Variants of a minibinder against the archaeal ribonuclease VapC

A leucine on a helix of the target, the archaeal ribonuclease VapC, lay beneath a cluster of phenylalanines from a 73-residue minibinder. All structures and binding effects described here were computed rather than measured, and may be mistaken.

Target sequence: MASRYLLDASALYPLVLRLRENILAYTGLFAALDLTVYEVGNVIWKEYRRGRVRDPLVVARLFQEILGNVQVLRLQAHLREVVELATSENLTFYDASYLYAARAHGMKLVTEDNDLQRFPESISIEQLLRELELQV

Starting binder sequence: GKIRVPLEFDPKNKESKIITPEQYQRIIDFSRHFAYTVLGIDPSIELTDLDLKKIMDDFFNKFYPTDEDLENQ

Predicted structure:
């Protein structure tokens, strides 16, 4: 079965903190981008610099292991299409990458980014959690 | 077969979610893998499901204290 939810870093990072290891019950439904790895790495680095993460290497291994349980999508063959989407929708290239991937794979995009939430593919973390509750 | 699991970790929120045995096993398998390979627990030590839940709880509490924990310092 294909993944149903594409998560950006604004969704993945807080979702892991809320669900902890219980996120593994649902990772078969999740996808991320290669870009998400870099974005999460940057969040961990910033949280370390702010003193909110004491051991960034153990936290990085946590996210590495979780990301190893989700489908990771690659967009390098679609650079032109993503640039076209970014320019036509007035999005950053990074936001357009998520929107493009969600559309191309028929996924809902889970994001807390206001610039992405205007699209019908997008849902918030709270909407995701309500949908997962209905699956029980 | 259904198993009740807390949906989010918050001592003030006791709400839980019913999951399938397959979903539960994925949580346990990940926790065991994490305990042995990331946390360095000796793989010859057998860890029960309860052991694994405690280990993961201790990990998250150590690295992500609650707002209440921070305010009590």
């Amino acid at each position: 079965m294909a993944s149903r939810y594409l998560l950006d870093a604004s969704a993945l990072y807080p979702l892991v903190l809320r669900l902890r290891e219980n996120i593994l019950a649902y990772t078969g439904l999740f996808a991320a981008l290669d870009l998400t790895v870099y974005e999460v790495g940057n969040v961990i680095w910033k949280e370390y610099r702010r003193g909110r993460v004491r051991d960034p290497l153990v936290v990085a291994r946590l996210f590495q292991e979780i990301l190893g349980n989700v489908q990771v999508l690659r967009l390098q063959a679609h650079l032109r299409e993503v640039v076209e989407l970014a320019t036509s929708e007035n999005l950053t290239f990074y936001d357009a990458s998520y929107l493009y991937a969600a559309r191309a794979h028929g996924m809902k995009l889970v994001t807390e980014d206001n610039d992405l939430q205007r699209f019908p593919e997008s849902i918030s973390i709270e909407q995701l959690l309500r949908e997962l509750e209905l699956q029980v | 077969g259904k198993i009740r699991v807390p949906l989010e970790f918050d001592p003030k929120n006791k709400e839980s979610k019913i999951i399938t045995p397959e979903q539960y096993q994925r949580i346990i398998d990940f926790s065991r893998h994490f305990a042995y390979t990331v946390l360095g627990i000796d793989p010859s030590i057998e860890l029960t499901d309860l052991d694994l839940k405690k280990i993961m709880d201790d990990f998250f509490n150590k690295f992500y204290p609650t707002d209440e924990d921070l305010e009590n310092q």

That leucine, Leu62, met the binder's first and second helices, which also covered the target's stretch from Arg20 to Ala25. The binder's two strands and the loop between them lay near the target's Arg18, Asn22, Tyr26 and C-terminal tail. Each round mutated the parent sequence, meaning the best design up to that point, and was judged against it. Mutations were carried forward only where stated.

1. Methionine was tried in place of Phe30, a first-helix residue that rested against the target's Leu24, Leu62, Glu65 and Ile66. The variant was expected to be a much weaker binder, and it could not be placed reliably on the target. A flexible chain was probably a poor substitute for a broad ring spanning two target helices.

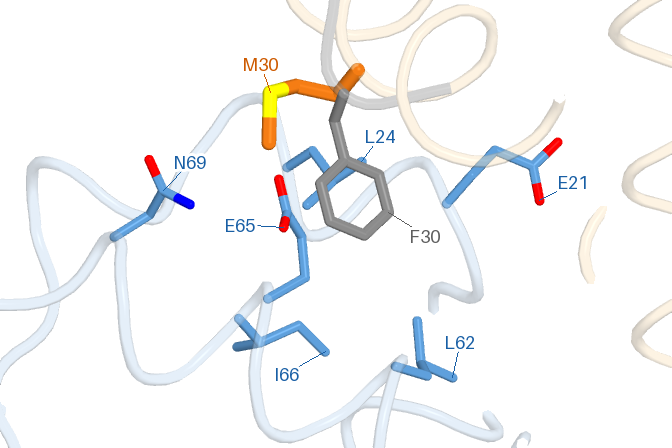
Methionine (orange) in place of Phe30 (gray), with target residues in blue, including Leu24, Leu62, Glu65 and Ile66. The close-ups each come from a single predicted structure, whose polar contacts are dashed; the text follows the consensus of the predictions, so the two can differ.

2. Two loop mutations came together: threonine in place of Glu8, which formed a salt bridge with the target's Arg18, and phenylalanine in place of Tyr64, which touched the target's Leu17 and Val59. The pair outperformed the parent sequence in silico, and both were kept. Thr8 only grazed the target, whereas Phe64 retained the tyrosine's partners and added Val53 and Leu62. Losing the hydroxyl may have suited this nonpolar patch, although neither mutation was tested alone.

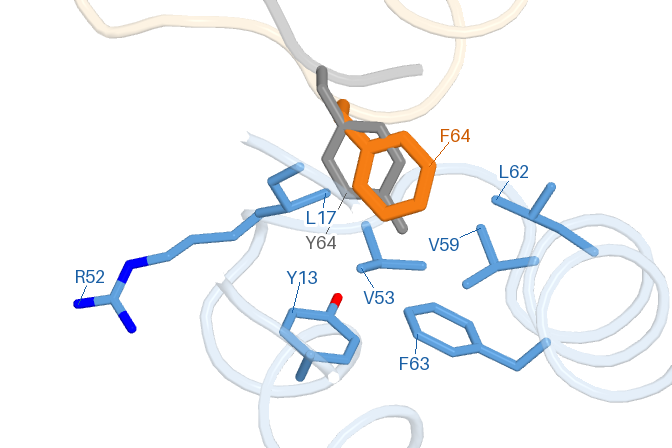
Phenylalanine in place of Tyr64, with the target's Leu17, Val53, Val59 and Leu62.

3. Tyrosine in place of Lys17 accompanied arginine in place of Ile27. The lysine, on the second strand, had touched the target's Tyr26 and Glu133, and the isoleucine, on the first helix, the target's Glu21, Asn22, Leu24 and Ala25. This variant underperformed by a wide margin in silico. Both new side chains hydrogen-bonded to the target's Asn22, but Arg27 gave up Leu24 and Ala25. That lost nonpolar contact was a plausible cause, though the two effects could not be separated.

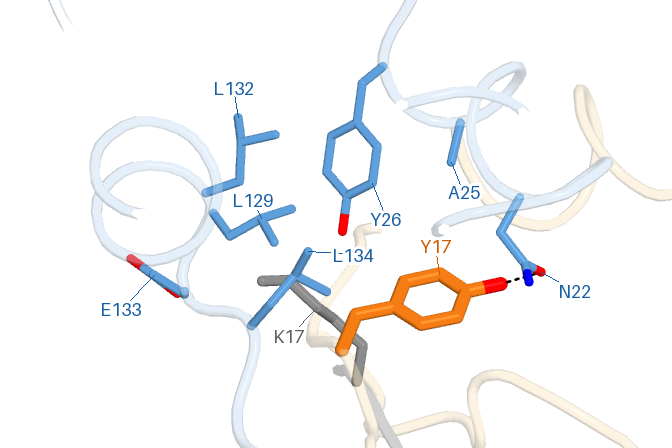
Tyrosine in place of Lys17, with the target's Asn22, Tyr26, Glu133 and Leu134.

4. Phenylalanine was put in place of Gln23, which lay against the target's Ala25 from the first helix and hydrogen-bonded to its backbone. A far weaker binder was expected. The ring still touched Ala25 but could not form the bond, and the binder's Arg26 lost its own bond to that backbone. The site appeared to need a polar partner.

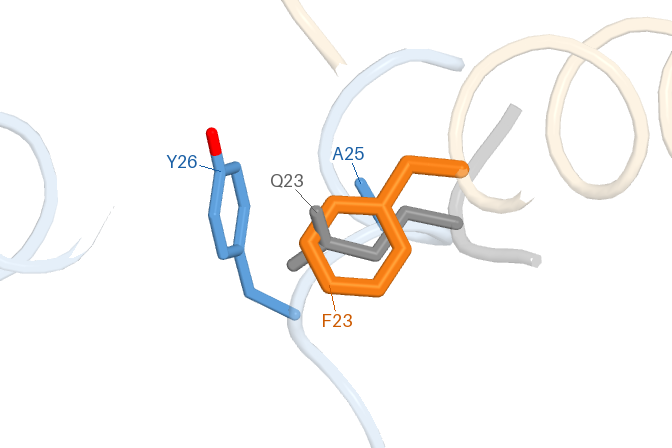
Phenylalanine in place of Gln23, beside the target's Ala25 and Tyr26.

5. This round combined valine in place of Phe30 with lysine in place of Phe60. Both rings had touched the target's Leu62, and Phe60, on the second helix, also met the target's Val16 and Arg20. In silico the variant underperformed severely, with no dependable binding arrangement. Shrinking one side chain and charging the other probably disrupted the nonpolar cluster, in unknown proportions.

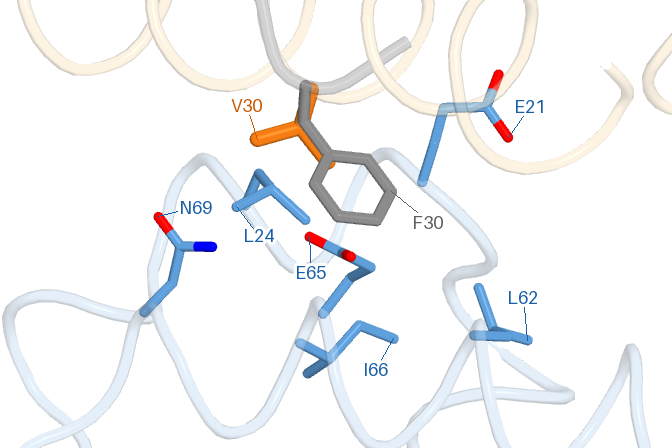
Valine in place of Phe30, with the variant laid onto the earlier design's pose, near the target's Leu24, Leu62 and Ile66.

6. Asparagine was tested in place of Thr37, a first-helix residue that only brushed the target's Arg61. Predicted binding was about the same. Asn37 stayed equally peripheral, which probably explained the tolerance, although the binder's Phe63 lost contact with the target's Val58.

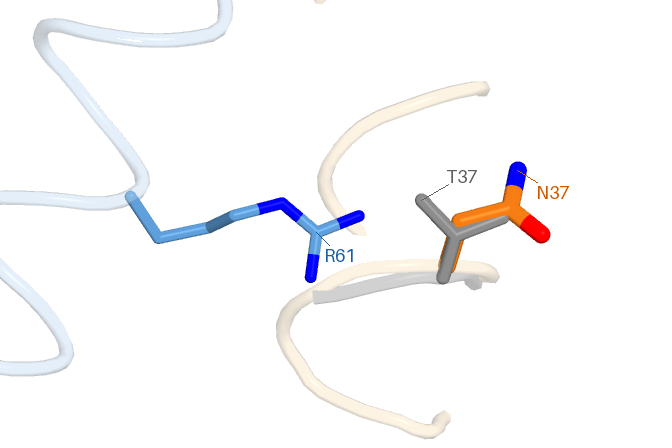
Asparagine in place of Thr37, near the target's Arg61.

7. Valine went in place of Ile27, which sat among the target's Glu21, Asn22, Leu24 and Ala25. The variant performed on a par with the parent sequence in silico. Valine reached all the same residues, suggesting that a slightly smaller branched, nonpolar side chain was sufficient.

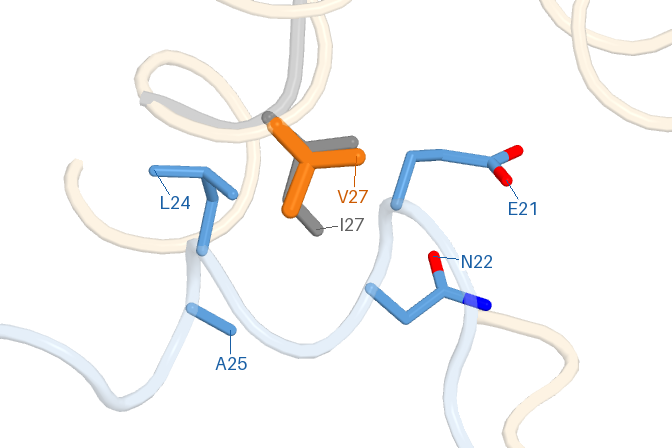
Valine in place of Ile27, with the target's Glu21, Asn22, Leu24 and Ala25.

8. In the third helix, tyrosine was put in place of Leu70, which had no consistent contact with the target. The variant was expected to be neither a stronger nor a weaker binder. Tyr70 skimmed the target's Arg52, apparently too lightly to matter.

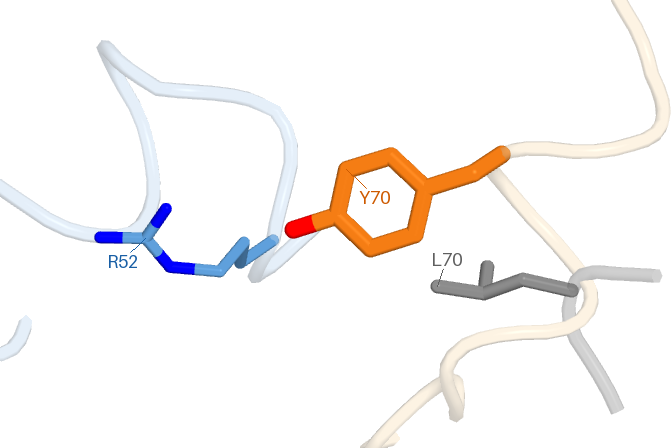
Tyrosine in place of Leu70, with the old binder laid onto the new pose, near the target's Arg52.

9. Arginine was introduced in place of Met56, which leaned on the target's Glu21 from the second helix. The result was expected to be a much weaker binder, and no trustworthy complex emerged. Although arginine could in principle pair with glutamate, the methionine may have supplied nonpolar packing that a charged group could not replace.

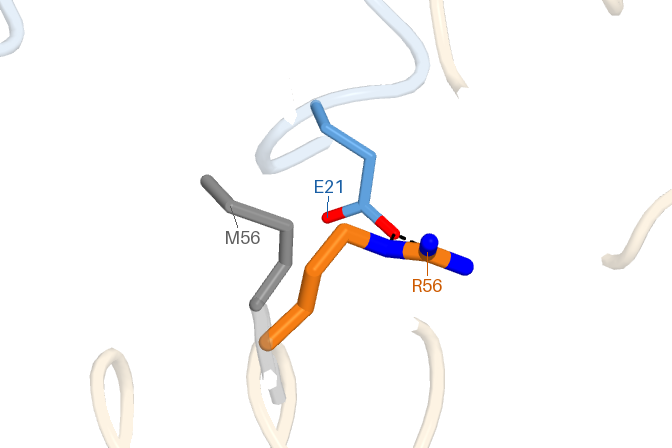
Arginine in place of Met56, beside the target's Glu21.

10. Arginine was tried in place of Phe60, whose ring met the target's Val16, Arg20 and Leu62. Performance in silico was essentially unchanged. Of those partners Arg60 kept only Arg20, which lost its hydrogen bond to the binder's Asn61. New contacts from the binder's Leu7, Thr8 and Asp10 may have compensated. This tolerance of a positive charge hinted that Val30 had been the larger problem in round 5.

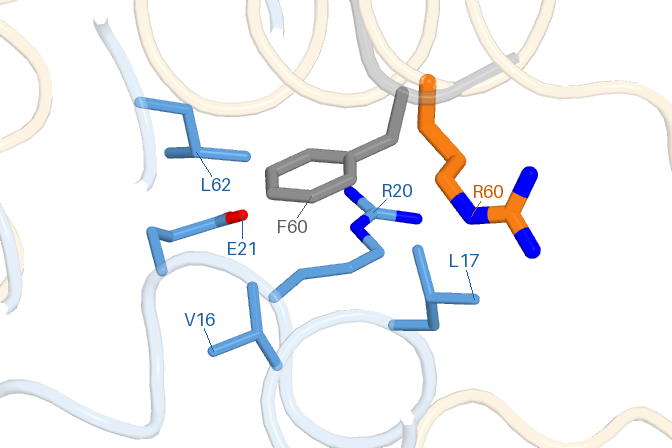
Arginine in place of Phe60, with the target's Val16, Arg20 and Leu62.

11. On the second strand, valine was put in place of Ile19, which lightly touched the target's Ala25 and Tyr26. The variant roughly matched the parent sequence in silico. Val19 made the same glancing contacts, so the missing methyl group probably contributed little.

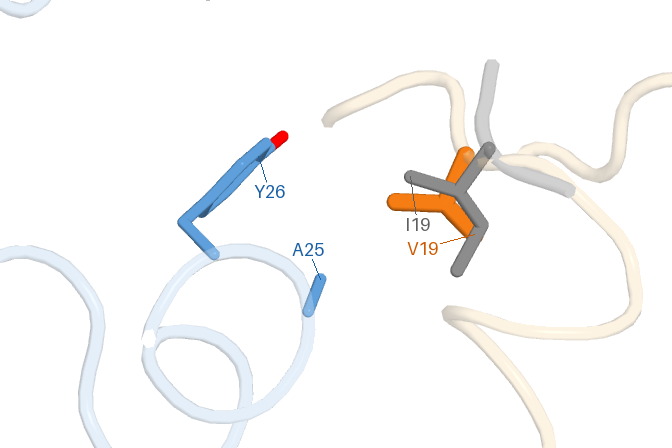
Valine in place of Ile19, near the target's Ala25 and Tyr26.

12. Isoleucine in place of Glu15, a loop residue that grazed the target's Arg18, was paired with lysine in place of Ile27, which contacted the target's Glu21, Asn22, Leu24 and Ala25. A far weaker binder was expected. Ile15 just reached the target's Val136, while Lys27 hydrogen-bonded to Asn22 and left Leu24 and Ala25. The resemblance to round 3 pointed to the long, charged residue at position 27, without isolating it.

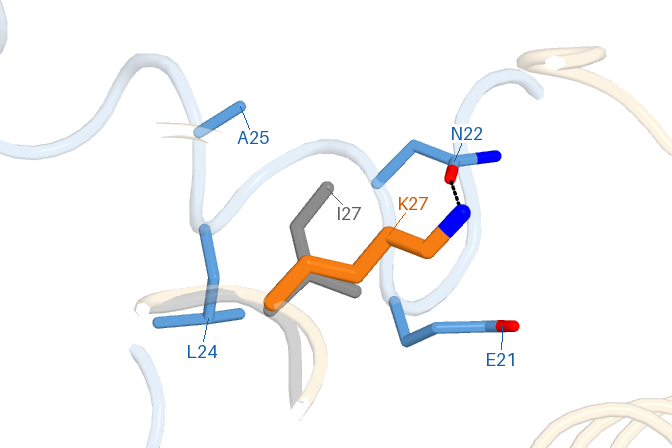
Lysine in place of Ile27, with the target's Glu21, Asn22, Leu24 and Ala25.

13. Tryptophan was tested in place of Phe60, the neighbor of the target's Val16, Arg20 and Leu62. Expected binding hardly moved. Trp60 preserved those contacts and hydrogen-bonded to the target's Glu21, but the binder's Asp57 lost its salt bridge to Arg20. Gains and losses may have cancelled at this accommodating position.

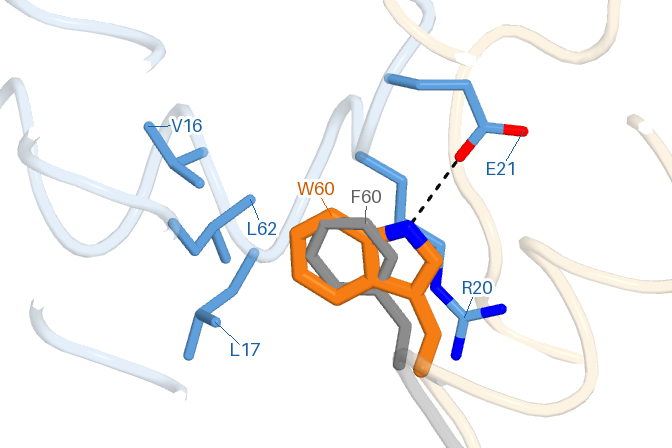
Tryptophan in place of Phe60, with the target's Val16, Arg20, Glu21 and Leu62.

14. Alanine went in place of Arg26, a first-helix residue that lay on the target's Leu24 and hydrogen-bonded to the backbone of Leu24 and Ala25. The variant outperformed in silico and became the parent sequence. Ala26 still touched Leu24 without either bond, and the binder's Leu7 and Thr8 gained contacts with the target's Glu133 and Leu129, respectively. The contacts did not clearly explain the gain, though holding a long, charged side chain in place may have cost more than its bonds returned.

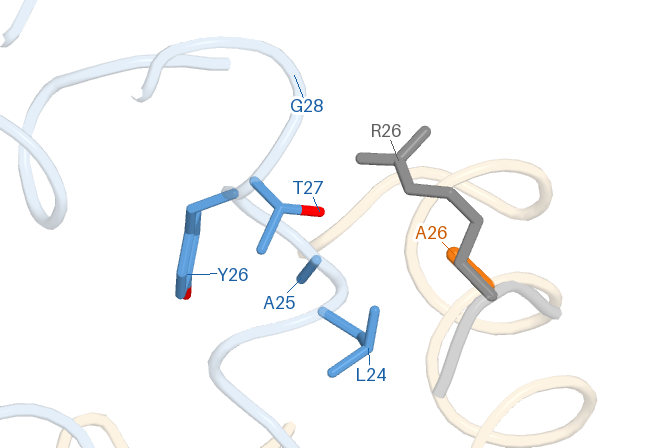
Alanine in place of Arg26, beside the target's Leu24, Ala25 and Tyr26.

15. Isoleucine was put in place of Lys17, which now lay along the target's Leu132, Glu133 and Gln135 and hydrogen-bonded to the backbone there. This variant was expected to be a stronger binder and was carried forward. Ile17 rested instead on the target's Asn22 and Tyr26. The binder's Leu7 also left the tail for the target's Leu19 and Asn22, while the binder's Phe9 lost a backbone bond to the target's Arg18. A branched, nonpolar residue, well suited to a strand, may have seated this region against the target's helical surface.

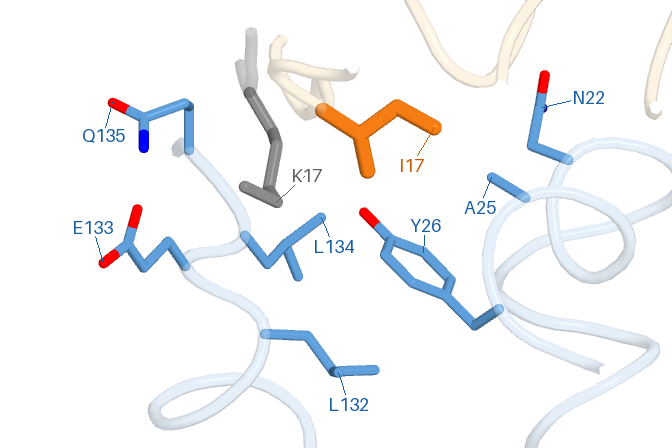
Isoleucine in place of Lys17, with the target's Asn22, Tyr26 and Leu132 to Gln135.

16. Isoleucine was tried in place of Thr8, a loop residue by then resting on the target's Arg20. It underperformed the parent sequence in silico. Ile8 kept that contact, but the binder's Glu15 parted from the target's Leu134. The smaller, polar threonine may have better suited a loop beside a charged residue.

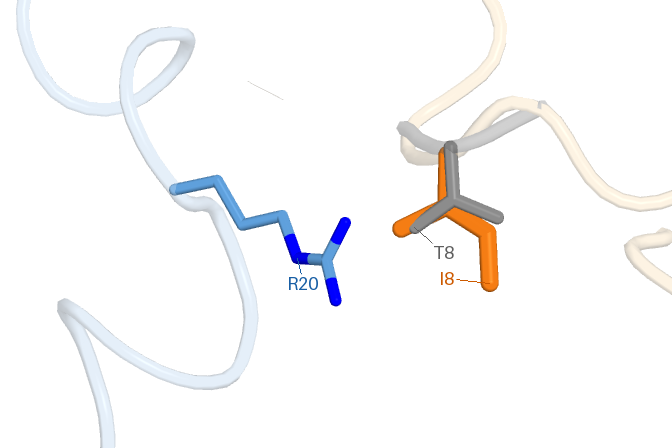
Isoleucine in place of Thr8, beside the target's Arg20.

17. In the same loop, methionine went in place of Phe9, which no longer had a persistent partner on the target. No appreciable change in binding was expected. Met9 found no partner either, consistent with a side chain outside the interface.

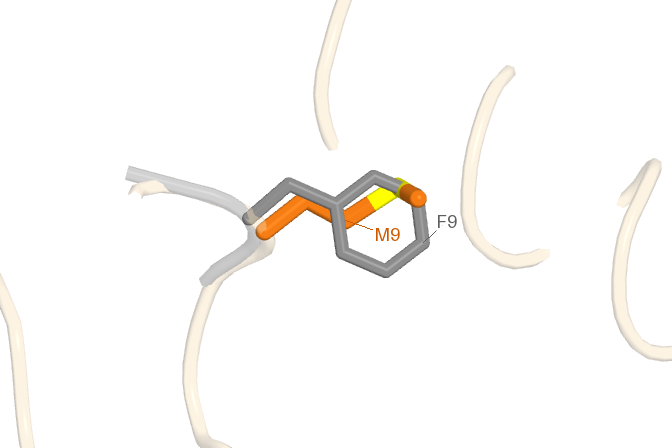
Methionine in place of Phe9, with no target residue close enough to be drawn.

18. Tyrosine was introduced in place of Ile27, against the target's Glu21, Asn22, Leu24 and Ala25. The variant underperformed heavily in silico. Tyr27 touched the same residues, but the binder's Phe30 lost the target's Ile66. The bulky ring probably crowded the site and disturbed the neighboring packing, a problem that valine had not posed.

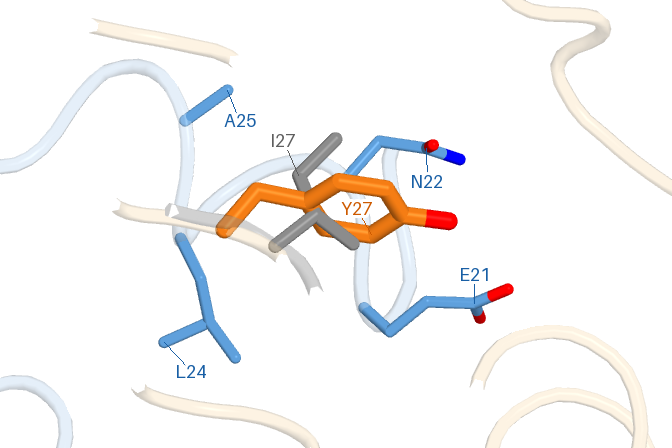
Tyrosine in place of Ile27, with the target's Glu21, Asn22, Leu24 and Ala25.

19. Alanine was tested in place of Ser16, a second-strand residue whose backbone hydrogen-bonded to that of the target's Gln135. The two sequences were about level in silico. The bond persisted, presumably because it did not depend on the side chain.

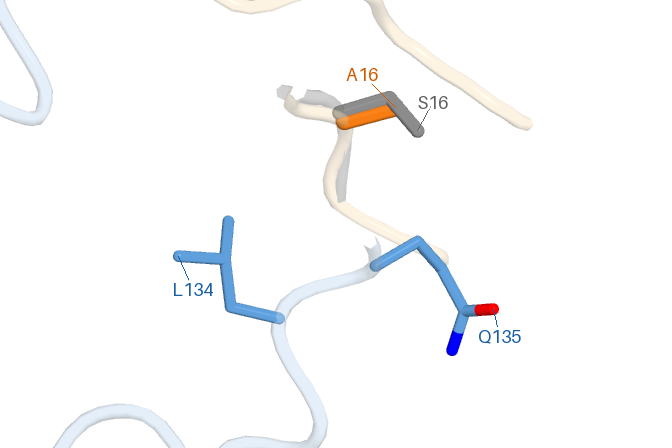
Alanine in place of Ser16, near the target's Leu134 and Gln135.

The best design overall was that of round 15, which was expected to be a far stronger binder than the starting sequence and had a confidently predicted interface. It carried threonine in place of Glu8, isoleucine in place of Lys17, alanine in place of Arg26 and phenylalanine in place of Tyr64.

Final binder sequence: GKIRVPLTFDPKNKESIIITPEQYQAIIDFSRHFAYTVLGIDPSIELTDLDLKKIMDDFFNKFFPTDEDLENQ

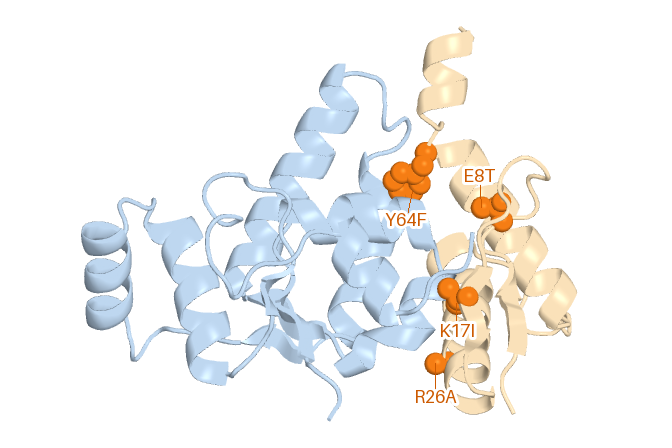
The whole final complex, with the target in pale blue, the binder in pale orange and the side chains that differ from the start as orange spheres.

The predictions favored a binder that covered the target's Leu62 and its nonpolar neighbors with aromatic rings, supplied by Phe30, Phe34, Phe59, Phe60 and Phe64. Of these, Phe34 and Phe59 were never varied, and Phe64 was favored only in combination with Thr8. Along the target's Glu21 to Tyr26, the preferred binder residues were isoleucine at 17, a hydrogen-bonding glutamine at 23, a small alanine at 26, a compact isoleucine or valine at 27 and methionine at 56. Polar contacts bordered this core, joining the binder's Asp57 and Asn61 to the target's Arg20, its Lys53 to the target's Glu21 and its His33 to the target's Glu65.

Binder positions 9, 16, 19, 37, 60 and 70 tolerated the single mutations tried. The predictions argued against removing the ring at 30, putting an aromatic residue at 23 or 27, arginine at 56 or isoleucine at 8, and, on the evidence of paired mutations only, placing a long, positively charged side chain at 27.